User: What is the target, and where does the binder sit?

Reply: The target is an HPr domain-containing protein from Eubacteriales, possibly a single domain of it. The binder, a nanobody, is modelled against a largely helical surface bordered by loops. All structures and binding effects here are computed predictions, not experimental measurements.

User: These are the sequences, numbered sequentially rather than by an antibody scheme.

Target: MSEFFVSLSSIEDVRQFVNAATCCPCEVDVLSGRYVIDAKSIMGLFSLDLSHPVKVEVHGSDADRSAFEQSVAAFEVKQTQ

Starting nanobody: DVQLVESGGGSVQAGGSLRLSCAASGKITSNTLLGWFRQAPGKEREGVAAGIIRDGRTYYADSVKGRFTVSLDNAENTVYLQMNSLKPEDTALYYCAAYVEERDENGVRKLIIYWGQGTQVTVSS

Folding the sequences together gives this model.
């Protein structure tokens, strides 16, 4: 399992993130507060408060997790401070 | 800074149709996403359908594809939800929402969501 945080600061960021998640063969979850959302569901992501970074959990092989994190590296942030 | 006013809710029998409207005002831009979300009693809020003002791209939850249609009137900053073939499971409080790109006090771009008050849709069997 790999976890990291992303900041999605525009509608296009969300669209690109979901596209990357859809291309990933593993399950990708986005967490915000008590909510857990399937990253492959764009309407699910739009139900979250995206004004702050959200946590991403990737459930798959080490290779698949690494490839996904790299594909969304442009959105990755170090912490939410 | 954004106000959303929903209308069009009501009661219908299963198989019926309703059309929801949401008028948006305030700081609305062409990159704004306007959409519909719903929450049934005791359940999590879920996304239903949405559209982007400028380019007209639309998105739908799988549970409503083929039955619901979102459309936008850019001149009125209004989003509509045409709901056909309604089922009892569609019963919920339907919220209009707007995702607006704004900058915070430090100039950092943020995606801010604004919510309406909601309009009730009830589908009887």
């Amino acid at each position: 399992m790999s976890e990291f945080f992303v900041s999605l600061s525009s509608i296009e960021d969300v669209r690109q993130f979901v596209n990357a998640a859809t291309c990933c063969p593993c399950e990708v979850d986005v967490l915000s507060g008590r909510y857990v959302i399937d990253a492959k569901s764009i309407m699910g992501l739009f139900s979250l408060d995206l004004s702050h970074p959200v946590k991403v959990e990737v459930h798959g092989s080490d290779a698949d997790r690494s490839a996904f994190e790299q594909s969304v590296a442009a959105f990755e942030v170090k912490q939410t401070q | 800074d954004v106000q959303l006013v929903e209308s069009g809710g009501g009661s219908v029998q299963a198989g019926g149709s309703l059309r929801l409207s949401c008028a948006a005002s305030g700081k609305i831009t062409s990159n704004t996403l306007l959409g519909w979300f719903r929450q049934a009693p005791g359940k999590e809020r879920e996304g239903v359908a949405a559209g982007i003002i400028r380019d007209g791209r639309t998105y739908y939850a799988d549970s409503v594809k083929g039955r619901f249609t979102v459309s936008l009137d850019n001149a009125e900053n209004t989003v509509y939800l045409q709901m056909n073939s309604l089922k009892p499971e569609d019963t919920a409080l339907y919220y209009c929402a707007a995702y607006v790109e704004e900058r915070d006090e430090n100039g950092v771009r943020k995606l801010i969501i604004y919510w309406g008050q909601g309009t009730q849709v009830t589908v009887s069997s």

How do they meet?

Reply: The target's I11, M43 and F46 form a hydrophobic patch, covered by the nanobody's L33 in CDR1, F37 in the framework, A50, I52 and Y59 in CDR2, and Y99 in CDR3. Further along CDR3, E101, R109 and L111 meet the target's loop around S9 and S10.

User: What happens with L33->W and K110->Y?

Reply: This mutant is predicted to be strongly deleterious. W33 keeps leucine's contacts with the target's I11 and F46 and adds M43, while Y110 in CDR3 settles against target S51. However, binder F37 loses M43 and binder Y99 loses I11. The bulky indole may displace its neighbors, though the two mutations are not tested separately.

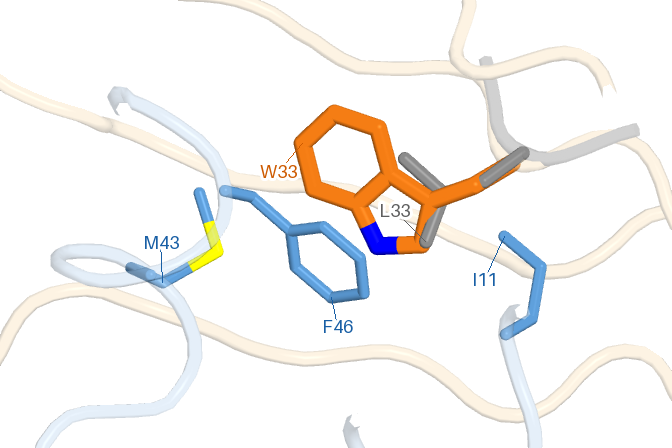
L33->W is shown beside target I11, M43 and F46, with the old side chain gray, the new one orange and target residues blue. These views use one predicted model apiece and draw its polar contacts as dashes; the text counts only contacts that most of the models share.

User: What about R109->P with L111->I?

Reply: The pair is expected to reduce affinity. Proline hydrogen-bonds to target S9 through its backbone but gives up arginine's salt bridge with D13. I111 loses leucine's contact with target I11 and its backbone hydrogen bond with S51, and binder Y99 loses a bond to target L48. Both new residues restrict the backbone, which may suit this loop poorly.

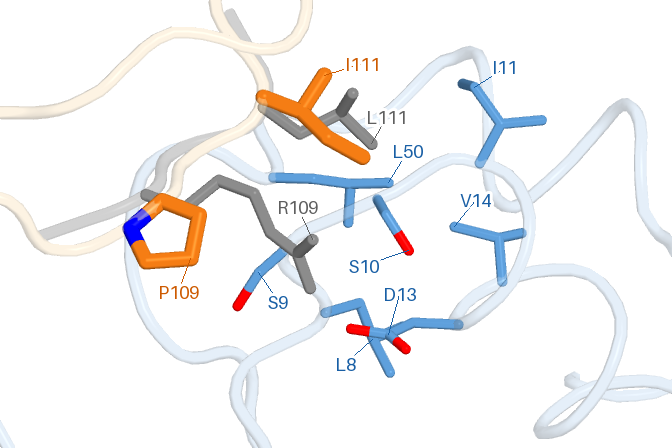
R109->P and L111->I are shown with target residues including S9, I11, D13 and L50.

User: And Y99->H?

Reply: The calculation favors it, making this the best design so far. Tyrosine touches the target's I11, F46 and L50 and hydrogen-bonds to the backbones of F46 and L48. Histidine keeps only the packing and hydrogen bond with F46. A smaller polar ring may fit more comfortably, although the contacts alone do not explain the gain.

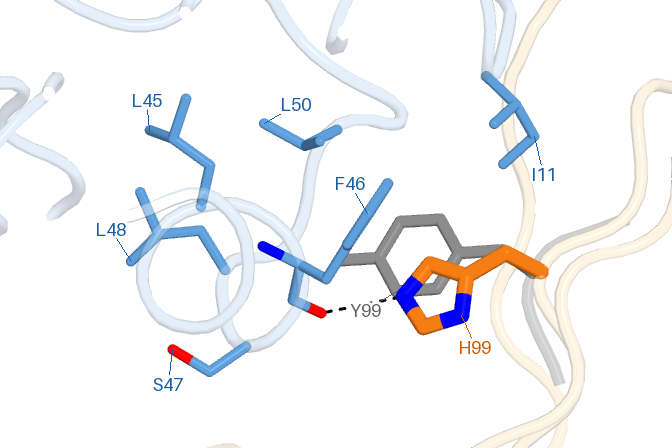
Y99->H is shown among target residues including I11, F46, L48 and L50.

User: With H99 carried forward, what do L33->F and R109->H do?

Reply: Together they are predicted to be deleterious. F33 adds contact with target M43, but H109 only grazes target S9, losing the hydrogen bonds there and the D13 salt bridge. Binder Y59 also loses a contact with target R15. Either mutation could be responsible.

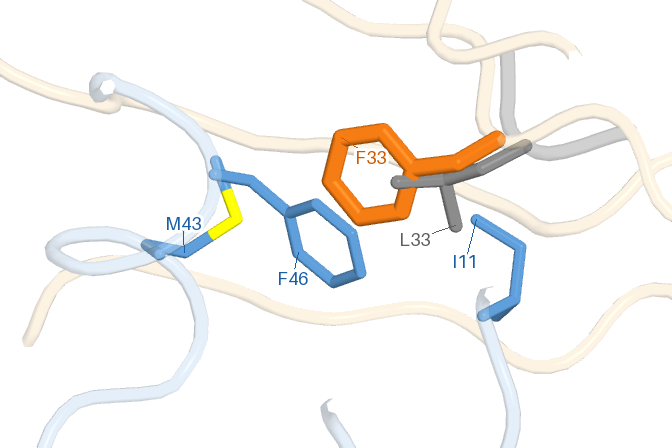
L33->F is shown with target I11, M43 and F46.

User: How does H99->K fare?

Reply: It is disfavored by the calculation. Lysine reaches the target's I11, F46 and L50 and bonds to the F46 and L48 backbones, much as tyrosine does, while framework E44 loses target Y35. Placing a charge among hydrophobic residues may cost more than the added contacts return.

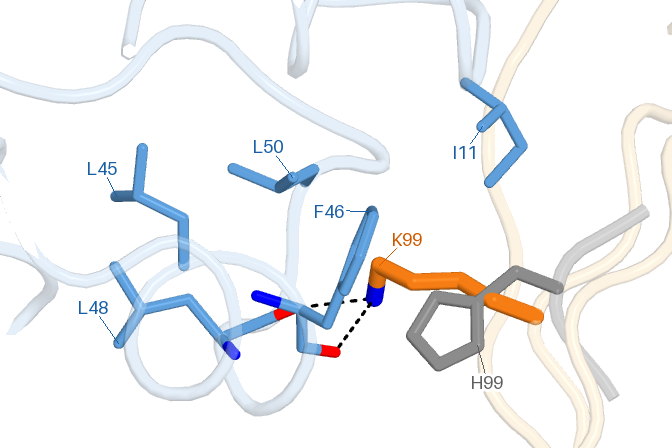
H99->K is shown with target I11, L45, F46, L48 and L50.

User: And H99->F?

Reply: Phenylalanine is expected to reduce affinity. It still rests against target F46, but its ring cannot make histidine's hydrogen bond to that backbone, suggesting that packing alone is not enough.

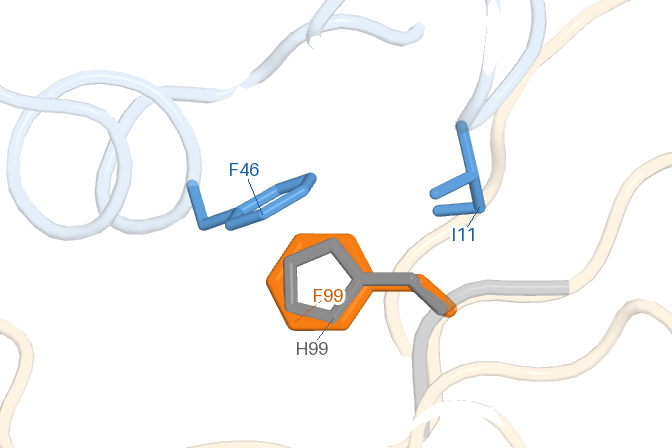
H99->F is shown beside target I11 and F46.

User: What comes of R57->K with E101->D?

Reply: This mutant is predicted to be deleterious, although both charges are preserved. K57 in CDR2 stays near the target's like-charged R15 but no longer packs against it. D101 still touches target S10, while binder R109 loses its S10 contact and its hydrogen bonds to S9. Side-chain reach may matter at either mutated position.

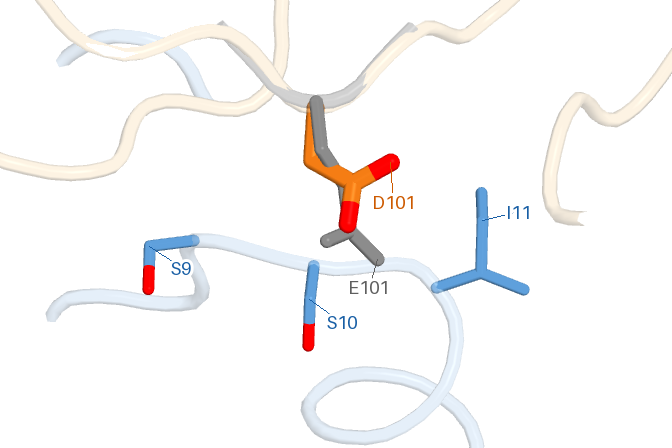
E101->D is shown with target S9, S10 and I11.

User: What about R109->K alone?

Reply: It is predicted to be neutral, so arginine stays. Lysine touches target S9 but lacks the hydrogen bonds, the S10 contact and the D13 salt bridge. Those interactions may contribute little overall, perhaps because water competes for them.

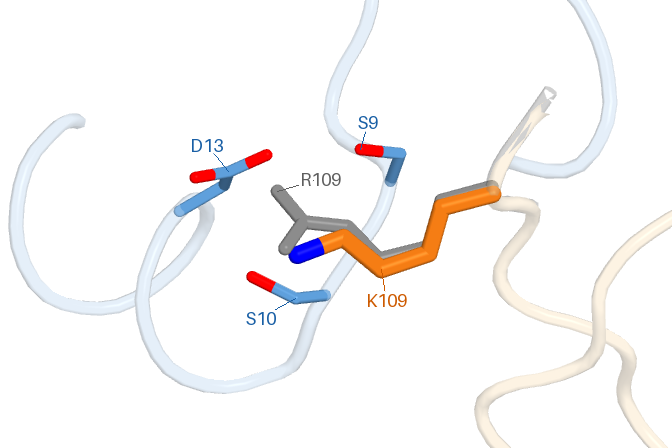
R109->K is shown near target S9, S10 and D13.

User: And L33->I?

Reply: The calculation strongly disfavors it. Isoleucine touches the same target residues as leucine, I11 and F46, yet binder I52 loses I11 and binder Y59 loses target R15. Branching closer to the backbone may disturb the neighboring side chains, so shape appears to matter even at equal size.

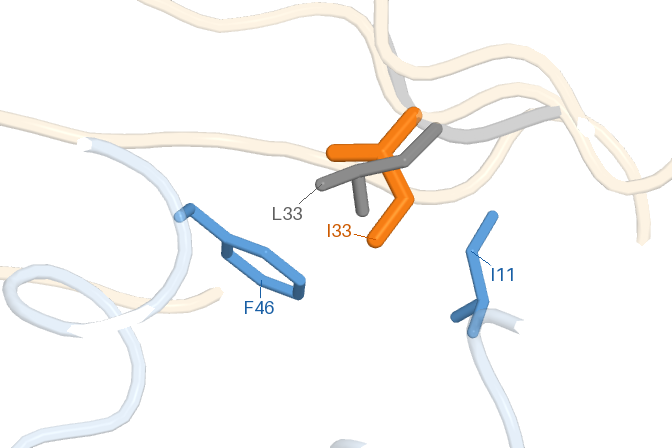
L33->I is shown against target I11 and F46.

User: What does R109->L do?

Reply: Affinity is expected to stay about the same, and the mutation is not kept. Leucine lies against target S9 and hydrogen-bonds to it through its own backbone, with no salt bridge to D13. A positive charge seems dispensable here.

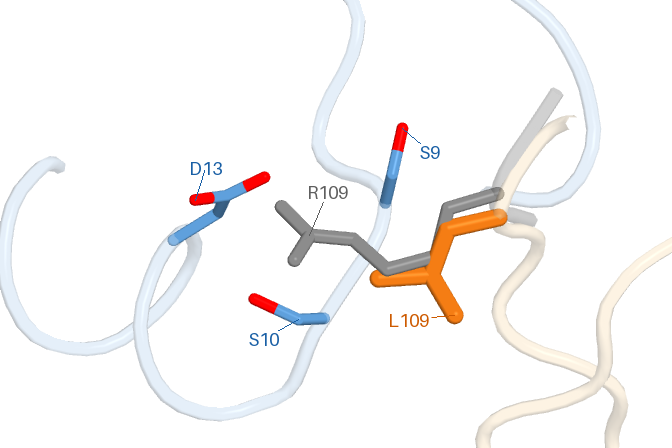
R109->L is shown with target S9, S10 and D13.

User: What is the effect of H99->S?

Reply: Serine is predicted to be deleterious. It scarcely reaches target I11 and F46 and loses histidine's hydrogen bond, while binder Y59 loses target R15. It is probably too short for this position.

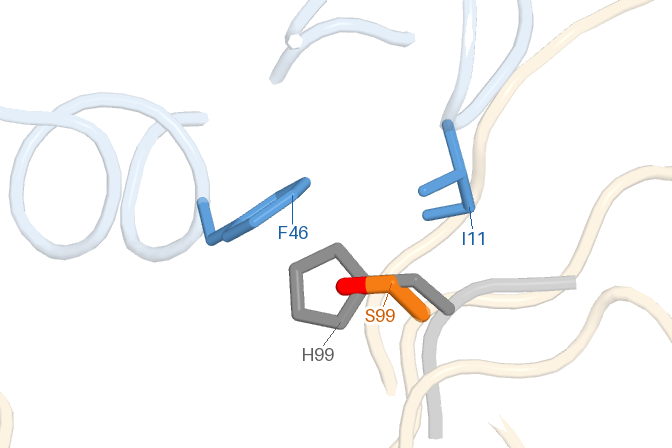
H99->S is shown with target I11 and F46.

User: How about I52->V with I113->A?

Reply: This pair is expected to enhance affinity, and the mutant becomes the best design so far. V52 only brushes target I11, where isoleucine packs, and A113 in CDR3 gives up faint contacts with target F46 and L48. Binder Y59 loses target R15 and binder R109 loses target S10. Relief of crowding is possible, but the contacts do not explain the gain, and neither mutation can be credited alone.

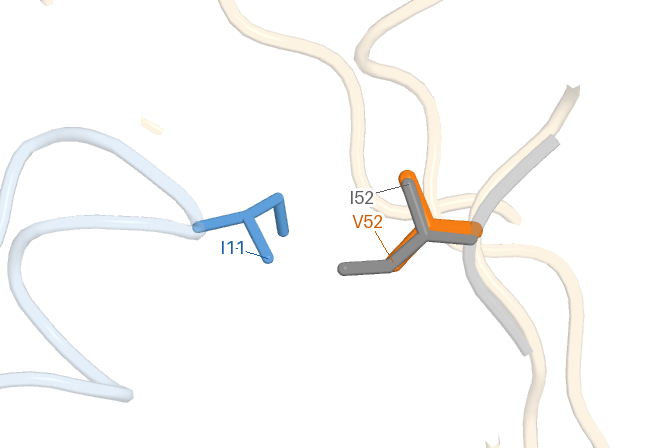
I52->V is shown beside target I11.

User: With V52, H99 and A113 carried forward, what do V108->I and R109->L do?

Reply: The combination is predicted to be neutral and is not kept. Position 108 in CDR3 has no lasting target contact with either residue. L109 again gives up the salt bridge to target D13 while holding S9 through packing and a backbone hydrogen bond.

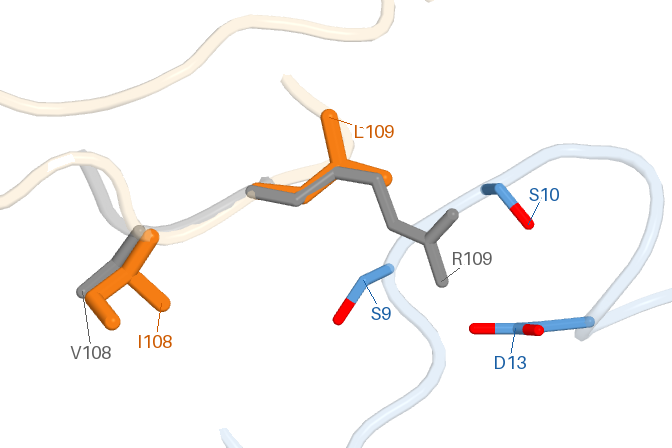
V108->I and R109->L are shown with target S9, S10 and D13.

User: And D55->T with E105->Y?

Reply: The calculation is about indifferent, so the best design so far stands. Neither position, in CDR2 and CDR3 respectively, engages the target steadily before or after, which probably explains the result.

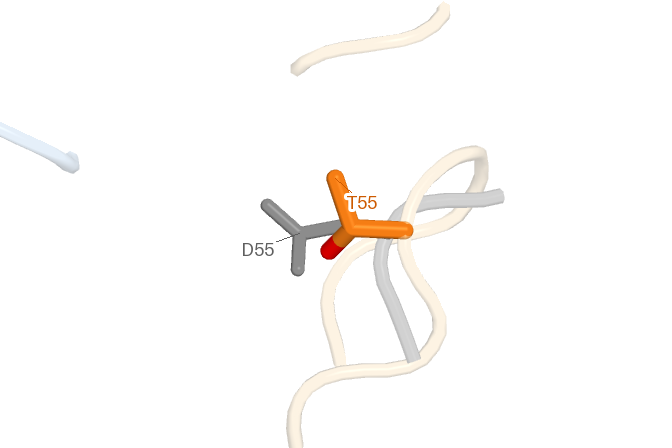
D55->T is shown with no target residue close enough to draw.

User: What about A50->M with V52->I?

Reply: They are expected to reduce affinity. Binder M50 extends from target M43 to F46, and I52 regains its packing against target I11, but framework F37 loses M43. The added bulk may crowd the patch, though each mutation's share is unknown.

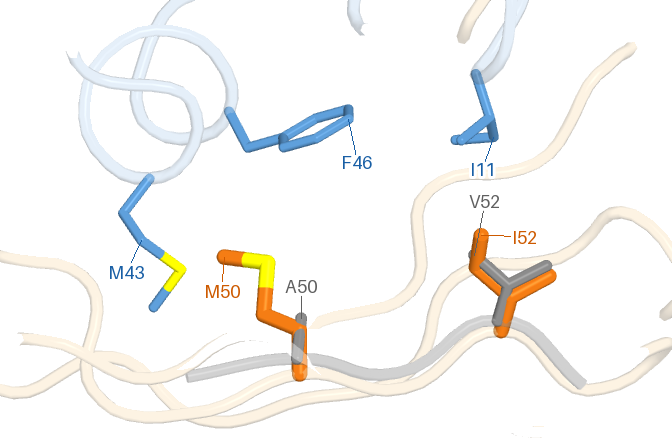
A50->M and V52->I are shown with target I11, M43 and F46.

User: And L33->A with R109->E?

Reply: This mutant is disfavored by the calculation. A33 keeps target I11 but loses F46. E109 hardly meets target S9 and loses the salt bridge with D13, whose charge it now shares. Framework E44 gains a salt bridge with target R34, apparently too little to compensate. A packing gap, charge repulsion or both could be responsible.

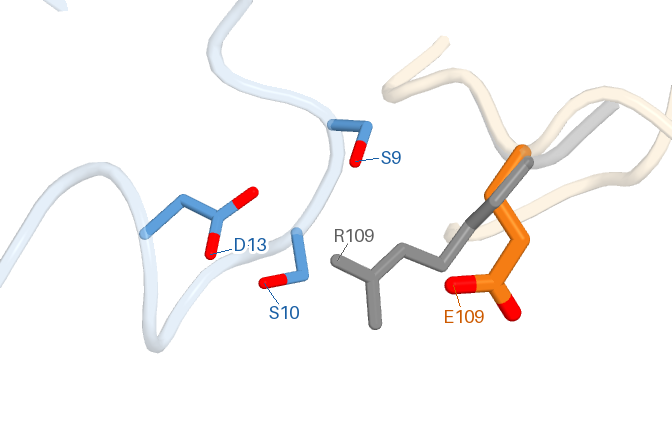
R109->E is shown with target S9, S10 and D13.

User: Which design is best overall?

Reply: The one carrying I52->V, Y99->H and I113->A. The calculation favors it over the start, and its interface is predicted with confidence.

Final nanobody: DVQLVESGGGSVQAGGSLRLSCAASGKITSNTLLGWFRQAPGKEREGVAAGVIRDGRTYYADSVKGRFTVSLDNAENTVYLQMNSLKPEDTALYYCAAHVEERDENGVRKLIAYWGQGTQVTVSS

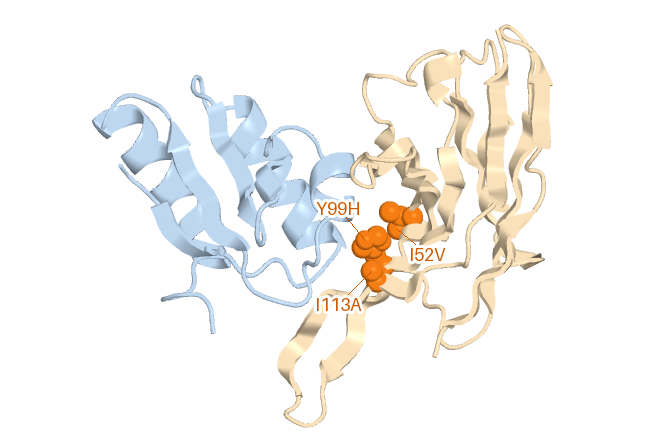
The final complex is shown with the target pale blue, the binder pale orange and the side chains that differ from the start as orange spheres.

User: What does this target want from a binder?

Reply: The predictions favor close, uncrowded coverage of the target's I11, M43 and F46 by binder L33, F37, A50 and Y59. At binder position 99 they prefer histidine, a compact ring that both packs against F46 and bonds to its backbone, over tyrosine, lysine, phenylalanine or serine. The smaller V52 and A113 are favored as a pair.

Binder E101 and L111 hold the target's S9 to I11 stretch, and R57 forms a salt bridge with target E12 in the final model. Binder position 109 accepts arginine, lysine or leucine. The predictions argue against isoleucine at 33 and, from paired mutations only, against aromatics or alanine there and extra bulk at 50 and 52. Throughout, fit appears to matter more than added contacts.